# Reshaping a nanobody against ribosomal protein bS6

A tryptophan juts from the β-sheet of the target, small ribosomal subunit protein bS6 from Eubacteriales, amid a mix of nonpolar and charged side chains. A nanobody is modelled against this face. All structures here are computed, and every effect on binding reflects a prediction model's judgment of the interface rather than a measurement.

Target: MRSYETLFVLKPDLDEETTVAAVDKIAELIQQVKGTVEQVSRWGKKRLAYEIQDFREGYYTLILFQGLPETVKELDRVMRLSDGVLRHTIVRRDAD

Starting nanobody: EVQLVESGGGLVQAGGSLRLSCVASGITVEVSPLAWYRQPPGNERDWVATILQDTTEYADSVKGRFTVSRDNAKNTLYLQMNSLEPEDTATYYCWDRENKIWGQGTLVTVSS

Numbering runs sequentially along each chain, without an antibody scheme. Every swap is made in the binder, on the best design so far, called the reference.

## 1. Arg97 to Leu, Glu98 to Lys

In CDR3, Arg97 forms a salt bridge with target Glu5 and lies against Leu7 and Leu62. Glu98 pairs with target Arg87 and hydrogen-bonds to Tyr60. The swaps are predicted to diminish binding sharply. The model cannot place this binder reliably, perhaps because both salt bridges go and lysine would face a positive charge.

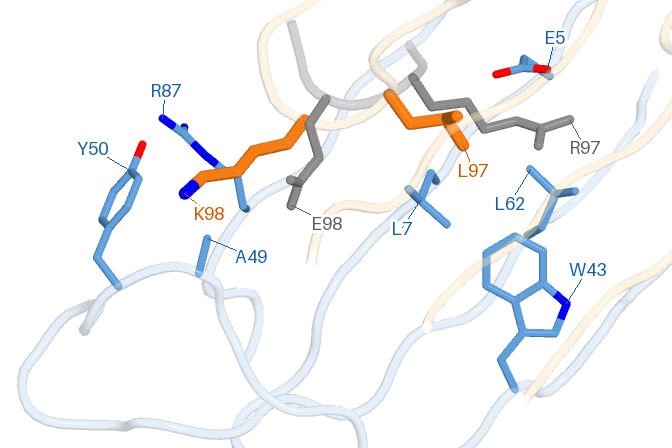
Arg97 to Leu and Glu98 to Lys near target Glu5, Leu7 and Arg87, with old side chains gray, new ones orange and target residues blue. Each close-up shows one of several predicted models, with close polar atoms joined by dashes; some don't hold up in repeat predictions, and the text doesn't count them.

## 2. Arg97 to Phe, Glu98 to Trp

The same partners of target Glu5 and Arg87 become aromatic. By the model, this design is more likely to bind, and it becomes the reference. Phe97 rests on target Glu5, Leu7 and Leu62, while Trp98 spans target Leu7, Val9, Tyr60, Arg87, His88 and Thr89. Broad packing apparently outweighs the lost salt bridges.

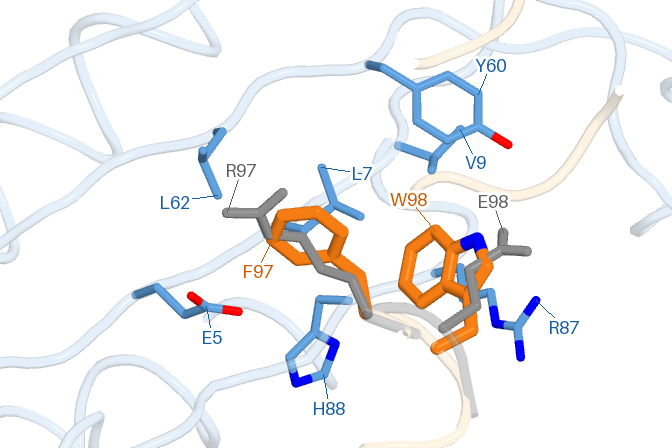
Arg97 to Phe and Glu98 to Trp near target Leu7, Val9, Leu62 and Arg87.

## 3. Gln53 to Thr, Phe97 to Leu

Gln53, in CDR2, touches target Lys46 and hydrogen-bonds to Arg47; Phe97 covers target Glu5, Leu7 and Leu62. Predicted binding falls steeply. Thr53 bonds instead to the target's Ala49 backbone, and Leu97 reaches only target Leu7. Both replacements may be too small.

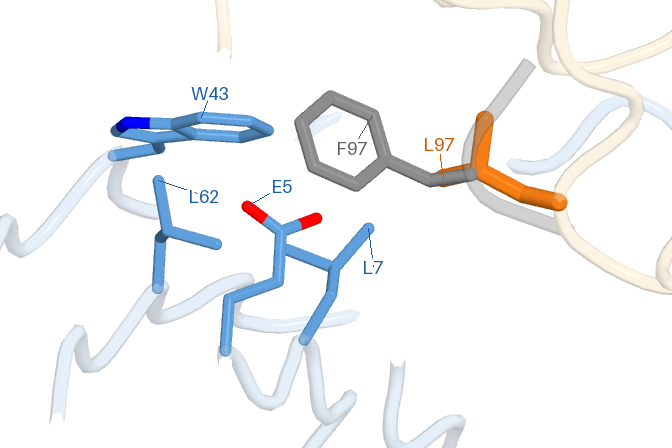
Phe97 to Leu beside target Glu5, Leu7 and Leu62.

## 4. Phe97 to Tyr, Trp98 to Gln

Both original rings sit against target Leu7. The model finds this design less likely to bind. Tyr97 gains a hydrogen bond to target Glu5 as binder Trp95 loses its own, and Gln98 contacts only target Arg87. The new bond probably cannot repay the lost tryptophan surface.

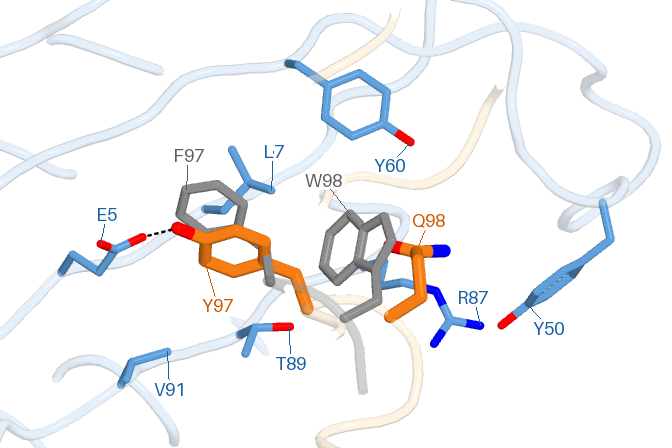
Phe97 to Tyr and Trp98 to Gln near target Glu5, Leu7 and Arg87.

## 5. Glu57 to Trp, Phe97 to His

Glu57, in CDR2, hydrogen-bonds to target Ser41 and Trp43, while Phe97 covers target Leu7 and Leu62. Binding is predicted to diminish greatly. Trp57 leans on target Trp43 without either bond; His97 bonds to target Glu5 but leaves Leu62. Either loss could be responsible.

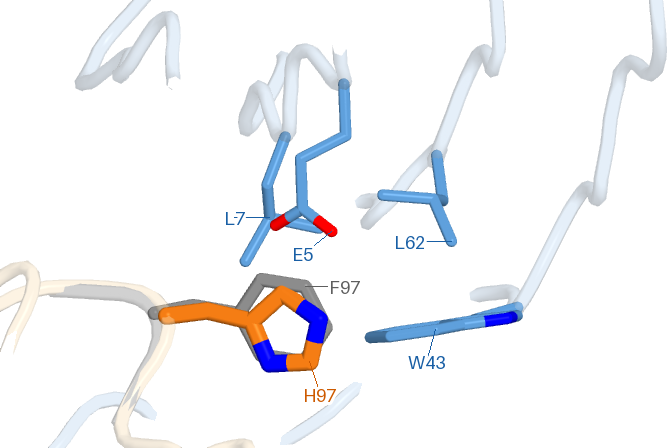
Phe97 to His beside target Glu5, Leu7 and Leu62.

## 6. Asp54 to Tyr, Thr55 to Lys

These CDR2 residues hold target Lys46, Asp54 by a salt bridge and Thr55 by a hydrogen bond. Predicted binding is essentially unchanged, so the reference stays. Tyr54 finds no lasting partner, and Lys55 keeps only threonine's contact with target Trp43. New framework contacts, including a backbone bond from binder Trp47 to target Arg93, may compensate.

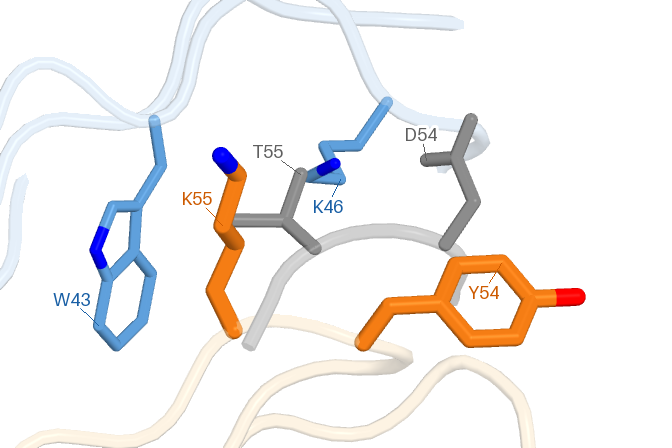
Asp54 to Tyr and Thr55 to Lys near target Trp43 and Lys46.

## 7. Thr55 to Ser, Glu57 to Tyr

Thr55 touches target Trp43 and Lys46; Glu57 bonds to target Ser41 and Trp43. This pair is predicted to diminish binding. Ser55 retains only the bond to target Lys46, whose salt bridge with binder Asp54 disappears. Tyr57 meets target Trp43 and bonds to its backbone but abandons Ser41. A thinner polar network is a plausible cause.

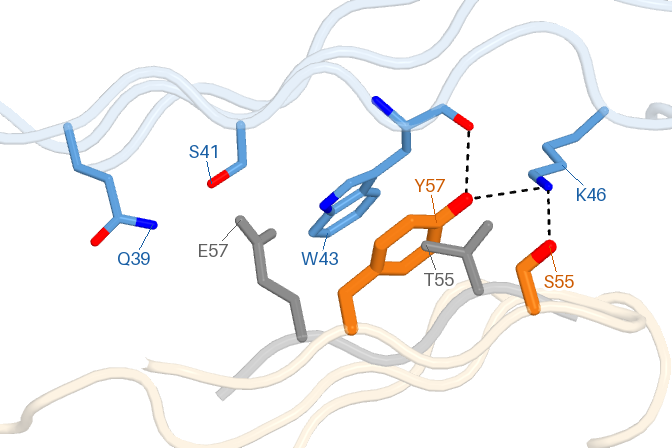
Thr55 to Ser and Glu57 to Tyr near target Ser41, Trp43 and Lys46.

## 8. Thr56 to Arg, Glu57 to Asp

Thr56 has no consistent target contact, whereas Glu57 bonds to target Ser41 and Trp43. The swaps are predicted to boost binding, and both enter the reference. Asp57 keeps those bonds and also nestles against target Trp43. The shorter acid may fit more snugly, though Arg56, still without a partner, could contribute indirectly.

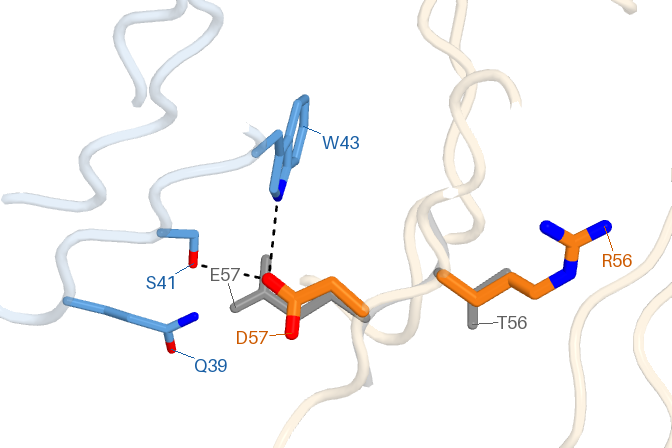
Thr56 to Arg and Glu57 to Asp near target Ser41 and Trp43.

## 9. Val31 to Glu, Trp98 to Glu

Val31, in CDR1, touches target Ala49; Trp98 covers the patch around target Val9 and Arg87. Binding becomes less likely, by the model. Glu31 holds nothing steadily, while Glu98 recovers its bonds to target Tyr60 and Arg87. Charge pairing again seems worth less here than a broad ring.

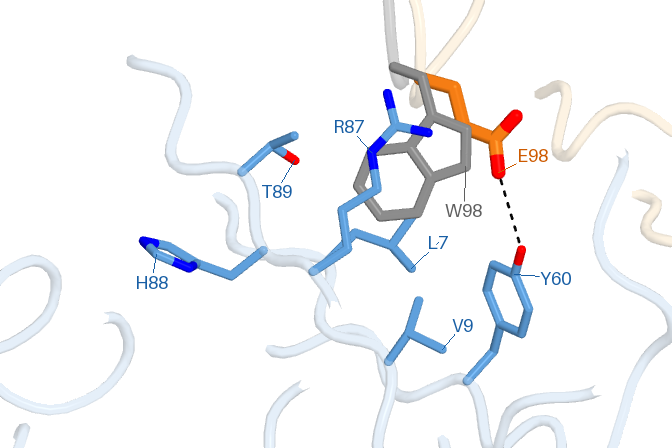
Trp98 to Glu beside target Val9, Tyr60 and Arg87.

## 10. Asp54 to Asn, Phe97 to Val

Asp54 pairs with target Lys46, and Phe97 now touches target Trp43 as well as Glu5, Leu7 and Leu62. The model predicts diminished binding. Asn54 reduces the salt bridge to a hydrogen bond, and Val97 retains only target Leu7. Since design 6 tolerates losing that bridge, the missing ring is the likelier cause.

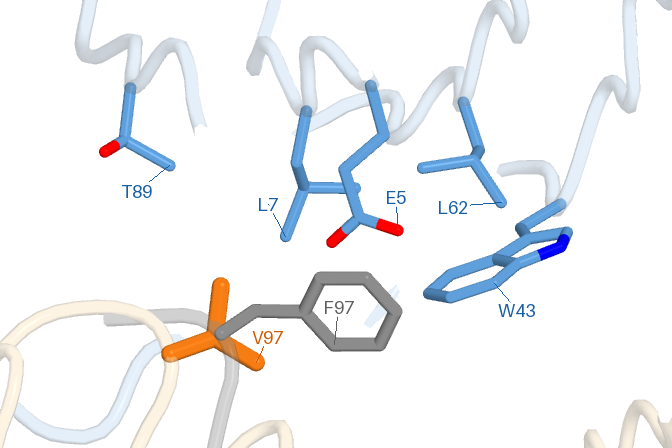
Phe97 to Val beside target Leu7, Trp43 and Leu62.

## 11. Pro33 to Ile, Leu52 to Phe

Pro33, in CDR1, meets target Leu7 and Tyr60; Leu52, in CDR2, sits among target Trp43, Lys46 and Tyr60. This design is far less likely to bind, by the model. Both positions keep their partners, and Ile33 adds target Trp43, but binder Val31, Gln53 and Phe97 lose contacts. The extra bulk may displace its neighbours.

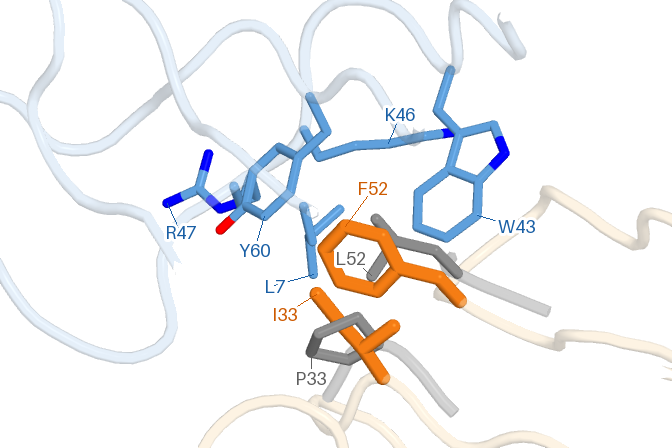
Pro33 to Ile and Leu52 to Phe near target Leu7, Trp43 and Tyr60.

## 12. Asp54 to Ser, Trp98 to Arg

Asp54 offsets the charge of target Lys46, and Trp98 lies against target Arg87 and its neighbours. A large drop in binding is predicted. No dependable arrangement of the complex emerges, so repulsion between Arg98 and target Arg87 is only a guess, though it echoes the lysine in design 1.

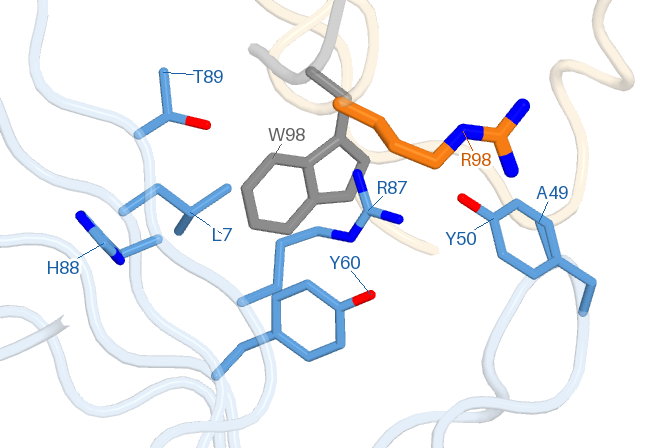
Trp98 to Arg with target Leu7, Tyr60 and Arg87.

## 13. Pro33 to Ser, Leu52 to Ile

Pro33 and Leu52 share target Tyr60, with Leu52 also reaching target Trp43 and Lys46. The model predicts a boost in binding, making this the reference. Ile52 keeps leucine's partners, Ser33 merely grazes target Tyr60, and binder Val31 leaves target Ala49. These contacts do not explain the gain; a smaller residue at 33 might let the loops settle.

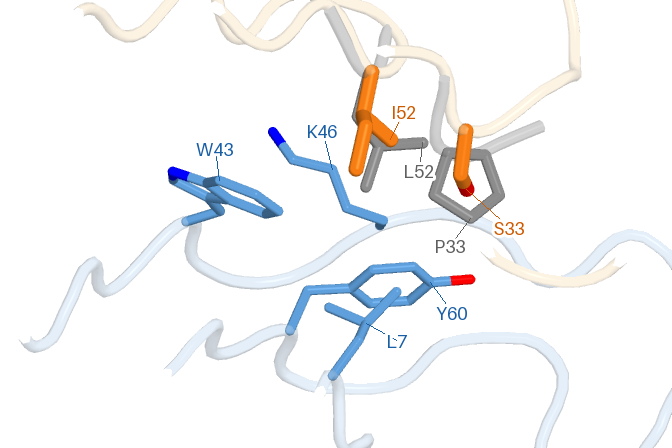
Pro33 to Ser and Leu52 to Ile near target Trp43, Lys46 and Tyr60.

## 14. Asp57 to Val, Trp98 to Asp

Asp57 hydrogen-bonds to target Trp43, while Trp98 stretches across the sheet to target Arg87. The swaps are predicted to diminish binding severely. Val57 touches target Trp43 without bonding, Asp98 offers just a salt bridge to target Arg87, and the binder shifts. Losing the large ring probably removes an anchor.

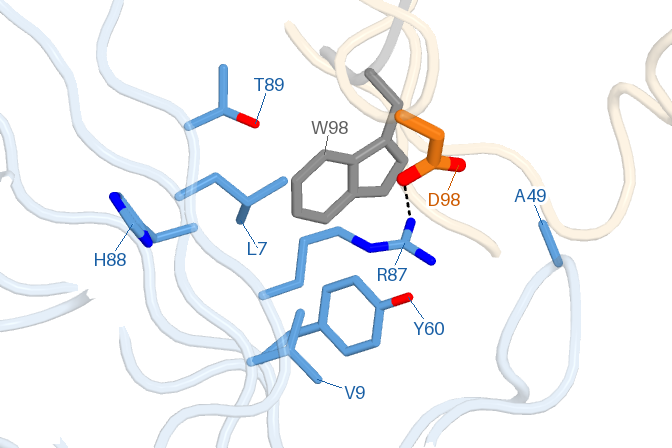
Trp98 to Asp beside target Leu7, Val9 and Arg87.

## 15. Ile52 to Val, Phe97 to Val

Both original residues touch target Trp43, and Phe97 also covers target Glu5, Leu7 and Leu62. By the model, binding is much less likely. Val52 keeps its partners, but Val97 only brushes target Leu7 and Thr89, and the binder moves, breaking framework hydrogen bonds. As in design 10, valine looks too short for position 97.

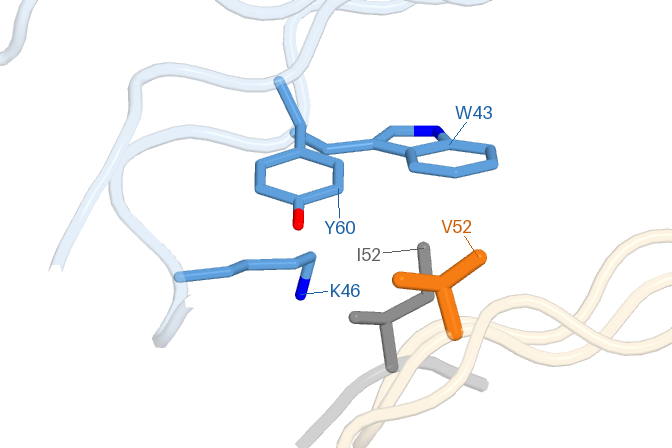
Ile52 to Val among target Trp43, Lys46 and Tyr60.

## 16. Gln53 to Tyr, Trp95 to Leu

Gln53 bonds to the target's Arg47 backbone; Trp95, in CDR3, bonds to target Glu5 and rests on Val91. Predicted binding diminishes markedly. Tyr53 scarcely reaches target Arg47, and Leu95 just skims target Val91. Each swap sacrifices a hydrogen bond and packing, so both may contribute.

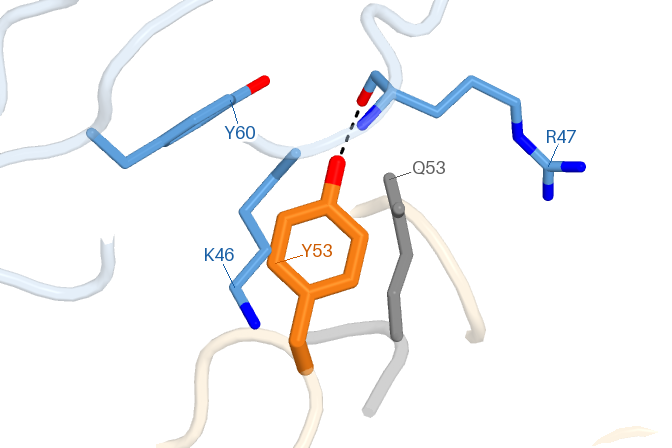
Gln53 to Tyr beside target Lys46 and Arg47.

## 17. Gln53 to Phe, Asp54 to Trp

Gln53 lies along target Lys46 and Arg47, and Asp54 pairs with that lysine. The model rates this design far less likely to bind and finds no convincing placement for it. Two bulky rings presumably suit this charged edge poorly.

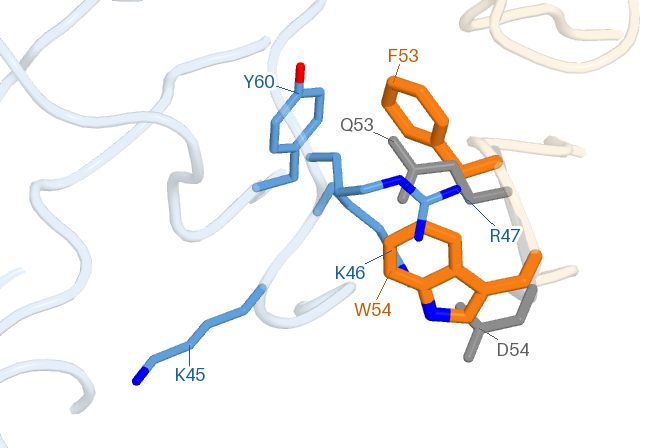
Gln53 to Phe and Asp54 to Trp, laid onto the reference pose near target Lys46 and Arg47.

## What the target wants

The best overall is design 13, predicted to be far more likely to bind than the starting nanobody. It carries Pro33 to Ser, Leu52 to Ile, Thr56 to Arg, Glu57 to Asp, Arg97 to Phe and Glu98 to Trp.

Final nanobody: EVQLVESGGGLVQAGGSLRLSCVASGITVEVSSLAWYRQPPGNERDWVATIIQDTRDYADSVKGRFTVSRDNAKNTLYLQMNSLEPEDTATYYCWDFWNKIWGQGTLVTVSS

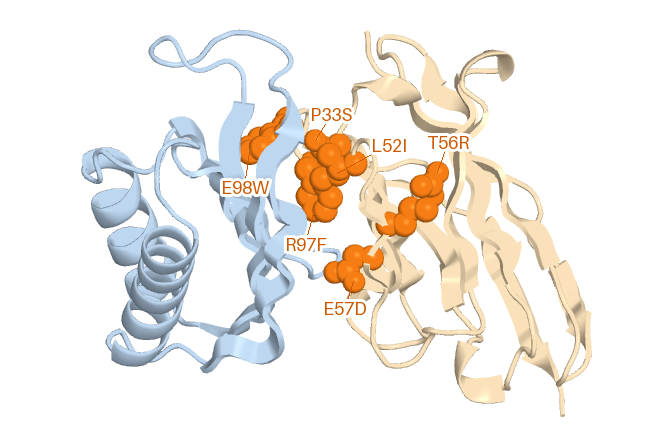
The final complex, with the target pale blue, the binder pale orange and side chains that differ from the start as orange spheres.

The predictions favor aromatic CDR3 residues over the target's sheet: Phe97 on target Leu7 and Leu62, Trp98 across the patch around target Val9 and Arg87, and Trp95 between target Glu5 and Val91. In CDR2 they favor Ile52 and a short, hydrogen-bonding Asp57 against target Trp43, with polar Gln53 at target Arg47. A small Ser33 accompanies Ile52 well, and framework Tyr37 and Trp47 extend the interface.

Because swaps come in pairs, individual preferences remain inferences. Binder positions 54 and 55 appear to tolerate some change. The predictions discourage smaller or charged residues at 97 and 98, aromatic rings at 53 or 57, and added bulk at 33 and 52 together.